Redesigning a minibinder against Cmr5

The target was the bacterial CRISPR type III-B protein Cmr5: MKQNTTGTAITLRTREQQMAESAYQCIEKRADGKRSDEYLSFANSFPSLIHSCGLVQAIAFAKAKGKNDTLEDLAKVLDIPLEELTVNARTKSLSSYMLLSRETLMAAGWLKRYAQALYKNSTEEEKSDDTMLP

The starting minibinder was: SEEFSEVSDLFEEVIAKIAKKYSDNEEQQKKFSKEAHDEGIEKLKQRGLDPEKFKDRFFYPLQ

Folding the sequences together gives this model.
Amino acid sequence: MKQNTTGTAITLRTREQQMAESAYQCIEKRADGKRSDEYLSFANSFPSLIHSCGLVQAIAFAKAKGKNDTLEDLAKVLDIPLEELTVNARTKSLSSYMLLSRETLMAAGWLKRYAQALYKNSTEEEKSDDTMLP
Amino acid sequence: SEEFSEVSDLFEEVIAKIAKKYSDNEEQQKKFSKEAHDEGIEKLKQRGLDPEKFKDRFFYPLQ
Repeated sequence: MKQNTTGTAITLRTREQQMAESAYQCIEKRADGKRSDEYLSFANSFPSLIHSCGLVQAIAFAKAKGKNDTLEDLAKVLDIPLEELTVNARTKSLSSYMLLSRETLMAAGWLKRYAQALYKNSTEEEKSDDTMLP
Repeated sequence: SEEFSEVSDLFEEVIAKIAKKYSDNEEQQKKFSKEAHDEGIEKLKQRGLDPEKFKDRFFYPLQ
């Protein structure tokens, strides 16, 4: 199932497949090596933050920590305006909020996965200096 | 109506203050999450709002 979509019509690409493709493009564009370690570090923990404290609080934390690159990428993967994620999520109906939360968690998961895959070498080389136990 | 907008603004203010106390690593984020949750509930009670009314929208949106 690597890249072989045999028997699959072009119109069968799911929402999740569209998100994964968009997330890869976001990560690839940022694979300049400038801030990839900082991005990867936050991307690794952000899905857990959404899960543990909810979407609104996770987004506000990201804003307070200046994680604008992550927020912009999330909005692109979700295919929504940034303000829809960072402002309008606060006033949605419960059902719309729960849907957005699940989709944002999925988007954050794809960004984490691709950041690990594409930024991994720089992070692993720096982590080799940190072989001490916690 | 206006309650959800008011609550959302309150929580963003609370979270911004608390976020200053914690690094953005996973261990610190867990402590942040608990403090933000507890403080948010306390702020709702101080305003005469029922925390259970807002739980699913602001504290526990997943699962």

All structures and binding outcomes here were computed, not measured.

The first mutant swapped I to L at binder position 15 and Q to E at position 63. I15 had rested against the target's Q57, A60 and F61, while Q63 grazed its H51. Following these swaps, predicted binding was unaltered. L15 lost F61 and E63 lost H51, so neither contact seemed essential. The starting design remained the parent, the best design so far.

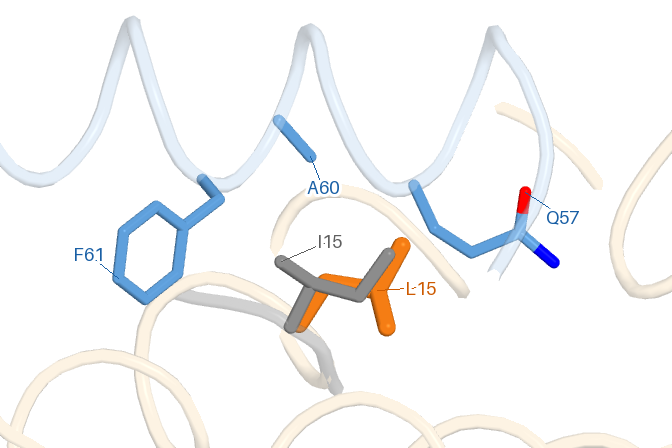
I to L at position 15 beside target Q57, A60 and F61, with the old side chain gray, the new one orange and target residues blue. In every panel, a dashed line is a polar contact in that particular model; only those that persist from model to model count as bonds in the text.

Let's talk about E to L at position 3, where the glutamate had no lasting contact with the target. It didn't change predicted binding. The leucine found no partner either.

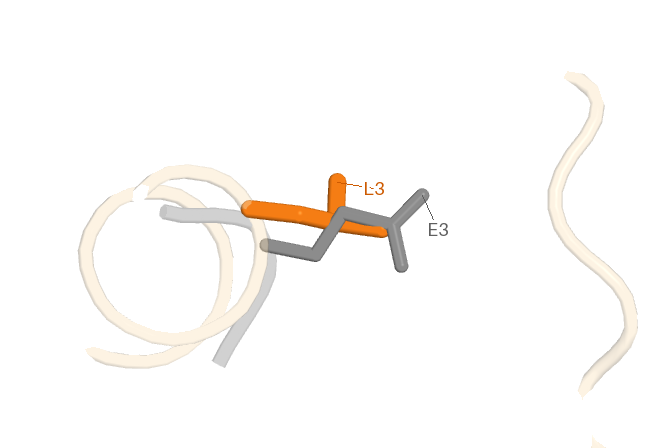
E to L at position 3, with no target residue close enough to draw.

Next came S to A at position 23 and D to Q at position 24. S23 had brushed target F61 and K65, and D24 had touched F42 and F61 and formed a salt bridge with K67. The modeled complex suggested no change in binding. A23 still brushed F61. Q24 kept F42 and gained a backbone hydrogen bond with target S45, perhaps offsetting the lost bridge.

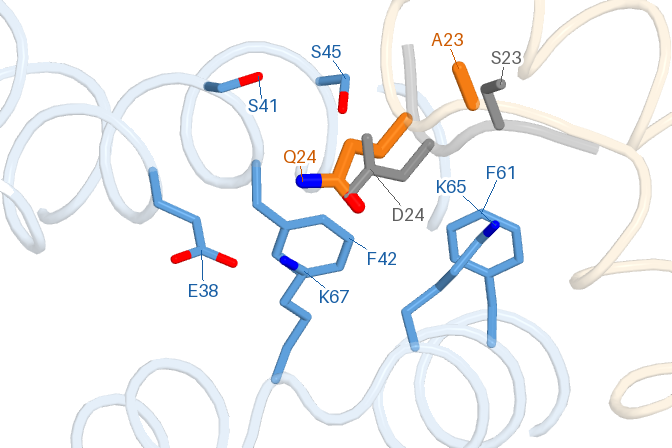
S to A at position 23 and D to Q at position 24, near target F42, S45, F61 and K67.

Another mutant swapped I to V at position 15, facing target Q57, A60 and F61. Following this swap, predicted binding was unaltered. Valine reached the same residues, so a smaller hydrophobic side chain apparently sufficed.

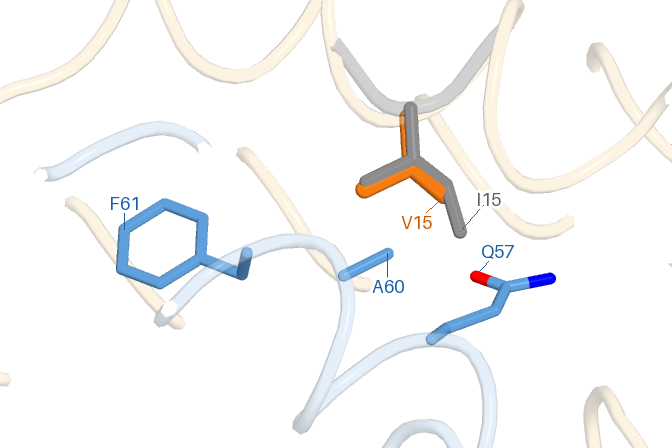
I to V at position 15, beside target Q57, A60 and F61.

Let's talk about S to A at position 8 with Q to L at position 29. S8 had hydrogen-bonded to target R90, and Q29 to S45 while lying against L49 and F61. The pair helped predicted binding, and this mutant became the parent. Both hydrogen bonds disappeared, but A8 and L29 stayed against the same neighbors. Leucine plausibly suited the greasy L49 and F61 better than a polar amide, though either swap could have contributed.

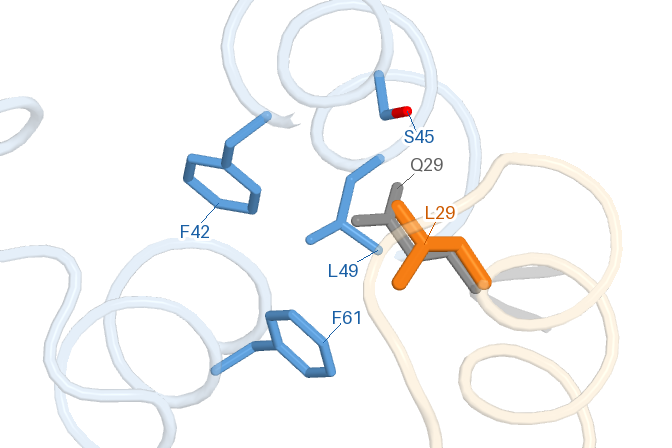
Q to L at position 29, among target F42, S45, L49 and F61.

The next swaps were A to T at position 19 and F to L at position 58. A19 had nestled against target F61 and K65, and F58 against V56, with backbone hydrogen bonds to K65 and Q57 respectively. The modeled complex suggested looser binding than the parent's. T19 added contact with A64, while L58 lost V56 and its hydrogen bond, and binder Y60 picked up target H51, R102 and L105. Crowding at 19 or a displaced tail could have been responsible.

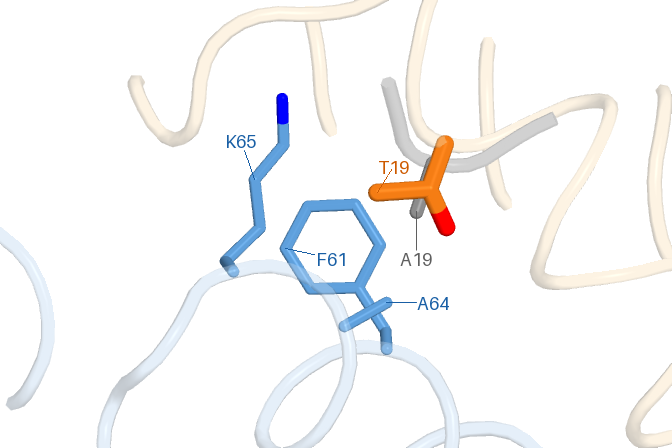
A to T at position 19, beside target F61, A64 and K65.

Another mutant paired D to E at position 56, which had leaned on target L94, with F to L at position 58, next to V56. Following these swaps, predicted binding was unaltered. Both new residues made only glancing contacts. Since L58 was tolerated here, T19 became the likelier cause of the previous loss.

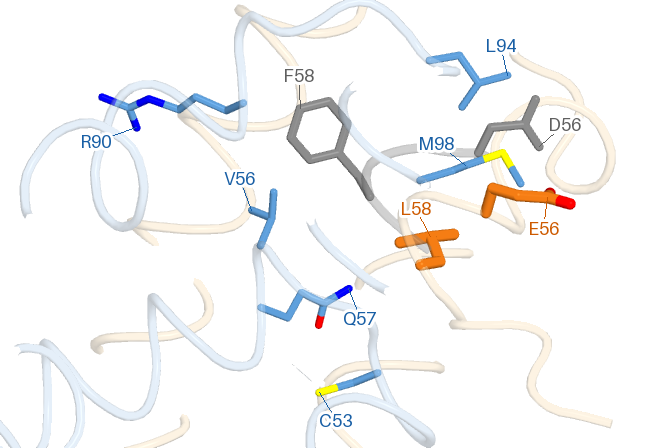
D to E at position 56 and F to L at position 58, near target V56, Q57 and L94.

Let's talk about H to S at position 37 with P to Y at position 61. H37 had skimmed target Q57, and P61 had rested on H51. The pair didn't change predicted binding. S37 still skimmed Q57, and Y61 only grazed H51 and S52, so the large ring apparently found no pocket.

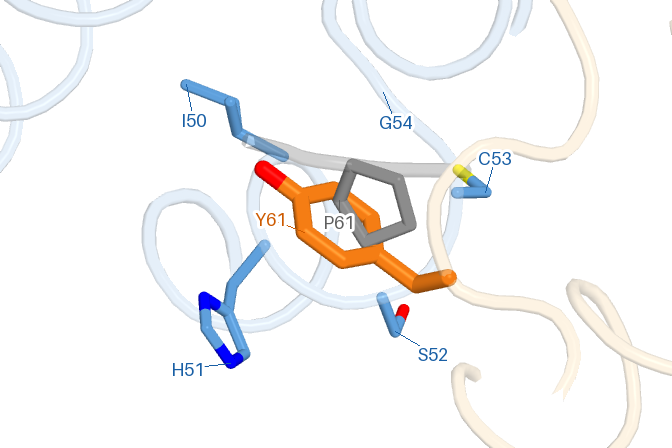
P to Y at position 61 near target H51 and S52, with the old binder laid onto the new pose.

Then came D to F at position 24, where the aspartate had contacted target F42, S45 and F61 and paired with K67. The modeled complex suggested no change in binding. F24 retained those neighbors and added S41, so extra packing may have balanced the lost salt bridge.

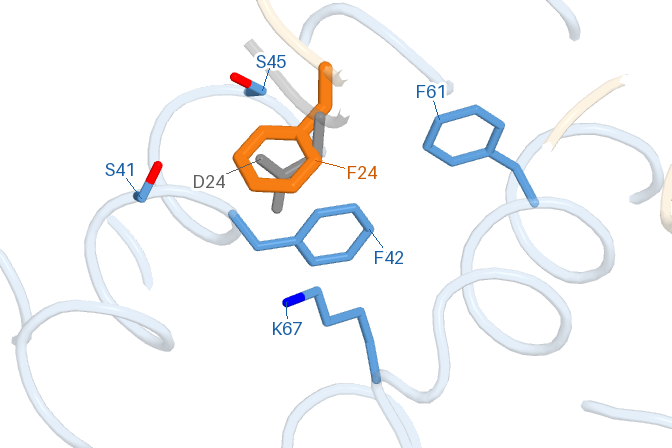
D to F at position 24, among target S41, F42, F61 and K67.

The next mutant swapped L to I at position 62, which had lain against target S101. Following this swap, predicted binding was unaltered. I62 brushed H51 instead, suggesting a loosely held tail.

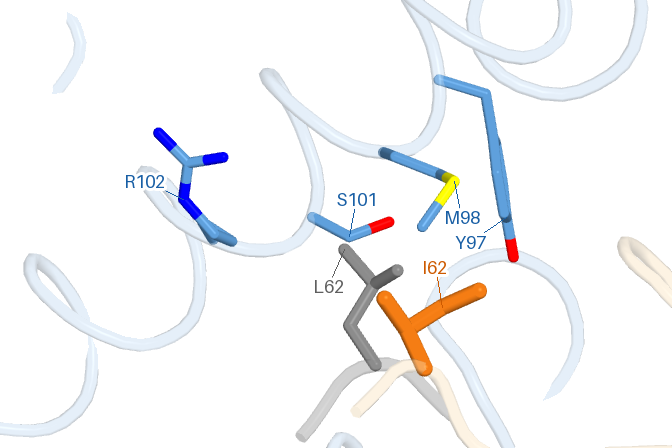
L to I at position 62, near target Y97, M98 and S101.

Let's talk about L to I at position 29 with F to K at position 32. Both old residues had covered target L49 and F61, and L29 had also met S45. The pair greatly hurt predicted binding. The complex could not be modeled reliably, leaving the new contacts unknown. A charge on that hydrophobic patch was a plausible cause, but the branched isoleucine may also have fitted poorly.

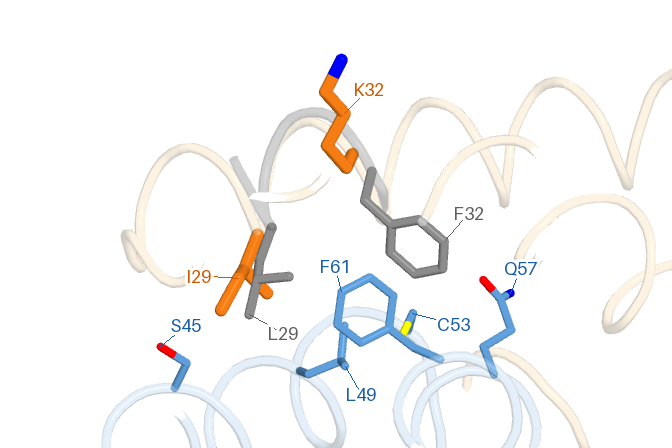
L to I at position 29 and F to K at position 32, near target L49 and F61.

Another mutant combined I to L at position 15 with A to E at position 19. Both old residues had touched target F61, with I15 also meeting Q57 and A60, and A19 meeting K65. The modeled complex suggested much looser binding than the parent's. E19 reached A64 and formed a salt bridge with K65, but binder L15 and D24 both lost F61. As L15 had been tolerated earlier, position 19 again seemed to disfavor anything larger than alanine.

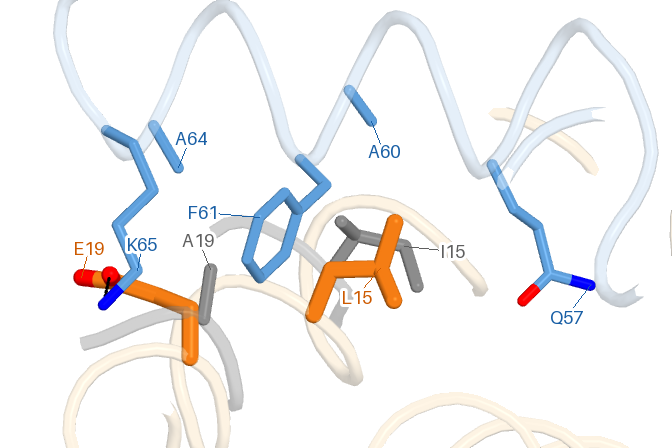
I to L at position 15 and A to E at position 19, near target F61, A64 and K65.

Next was E to Y at position 12, where the glutamate had formed salt bridges with target K63 and R90. Following this swap, predicted binding was reduced. Y12 lay against both and reached A60, while binder I15 lost F61. A neutral ring apparently could not replace an acid between two positive charges.

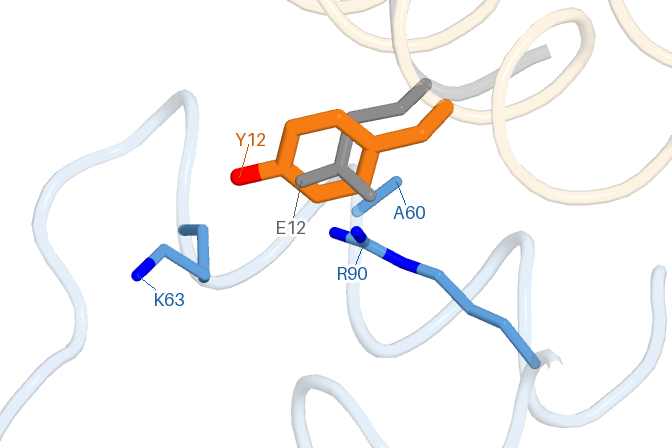
E to Y at position 12, beside target A60, K63 and R90.

Let's talk about H to R at position 37, which had skimmed target Q57, with F to L at position 58, which had contacted V56 and Q57. The pair didn't change predicted binding. R37 found no partner, and L58 preserved the old contacts, so the aromatic ring again looked dispensable.

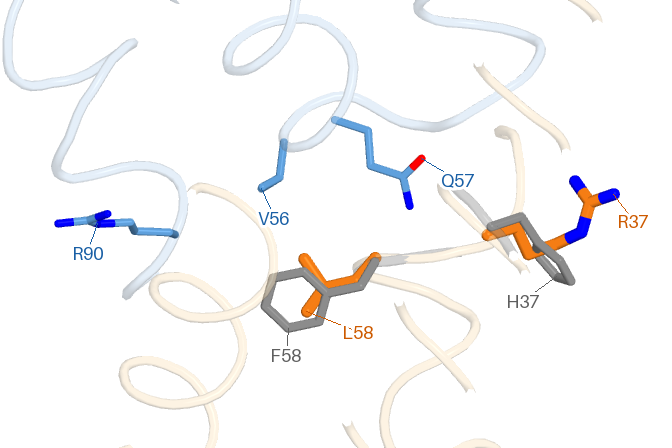
H to R at position 37 and F to L at position 58, near target V56 and Q57.

Then came S to A at position 33, where the serine had hydrogen-bonded to target S52. The modeled complex suggested tighter binding, and this mutant became the parent. A33 sat against S52 and C53, and binder E26 gained a hydrogen bond to target S48. Alanine favors helices and sheds water more easily than serine, which may have outweighed the lost bond.

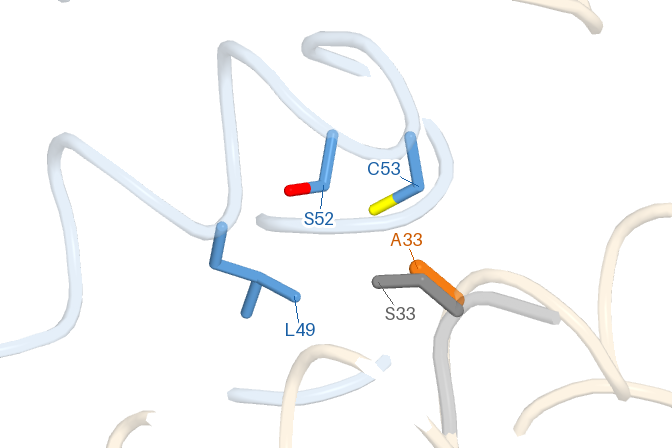
S to A at position 33, beside target L49, S52 and C53.

The next mutant swapped S to E at position 5 and F to G at position 32. S5 had grazed target T91, and F32 had covered L49 and F61. Following these swaps, predicted binding was enhanced, and the mutant became the parent. E5 pressed against T91, while G32 only brushed F61. Binder L29 traded S45 and F61 for F42, F11 reached Q57, and D24 gained a salt bridge with K65. Removing the ring may have let the helices settle differently, though neither swap was tested alone.

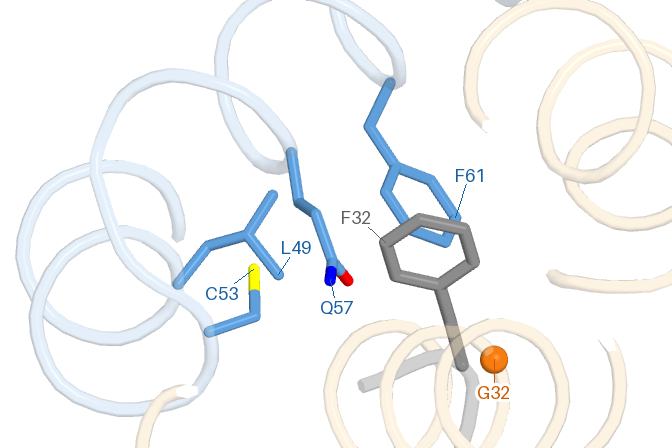
F to G at position 32, near target L49, C53, Q57 and F61.

Let's talk about I to V at position 15 with D to H at position 24. I15 had touched target Q57, A60 and F61, and D24 now bridged both K65 and K67. The pair greatly hurt predicted binding. V15 lost Q57, and H24 hydrogen-bonded to S41 but formed neither salt bridge. Valine had been tolerated in an earlier parent, so suspicion fell on histidine.

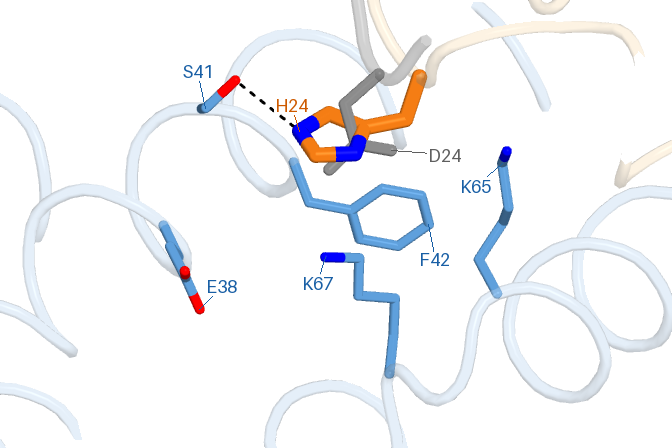
D to H at position 24, near target S41, F42, K65 and K67.

Another mutant paired K to D at position 20, which had no stable target contact, with D to H at position 24, beside target K65 and K67. The modeled complex suggested much looser binding than the parent's. D20 found no partner, H24 again lacked both bridges, and binder L29 lost K65. Although H24 was never tested alone, the repeated loss implicated it. Glutamine and phenylalanine had been tolerated before the K65 bridge appeared, so the acid may have mattered more in this parent.

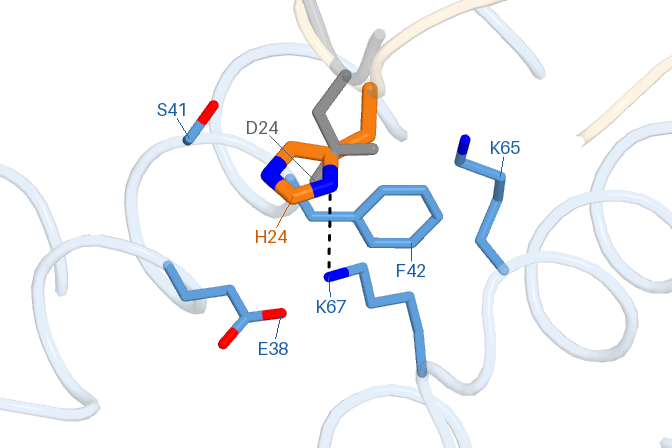
D to H at position 24, beside target S41, K65 and K67.

The best design carried S to E at position 5, S to A at positions 8 and 33, Q to L at position 29 and F to G at position 32. It was predicted to bind far better than the start, with a confidently modeled interface: SEEFEEVADLFEEVIAKIAKKYSDNEEQLKKGAKEAHDEGIEKLKQRGLDPEKFKDRFFYPLQ

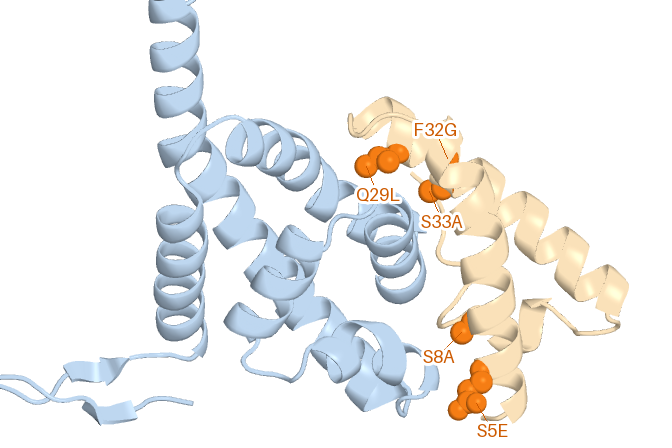
The final complex, with the target pale blue, the binder pale orange and side chains that differ from the start as orange spheres.

Overall, the predictions favored acids facing Cmr5's positive charges: binder E12 between target K63 and R90 and, in the final design, D24 between K65 and K67. Around target L49, C53, A60 and F61, they favored modest nonpolar side chains: isoleucine or a similar residue at binder position 15, leucine at 29, and alanine at 19 and 33. A8, E5 and G32 also featured, though each arrived with another swap. Positions 3 and 37 and the tail offered no gains. The predictions argued against tyrosine at 12 and, less directly because the swaps were paired, against larger residues at 19, histidine at 24, and isoleucine at 29 combined with lysine at 32.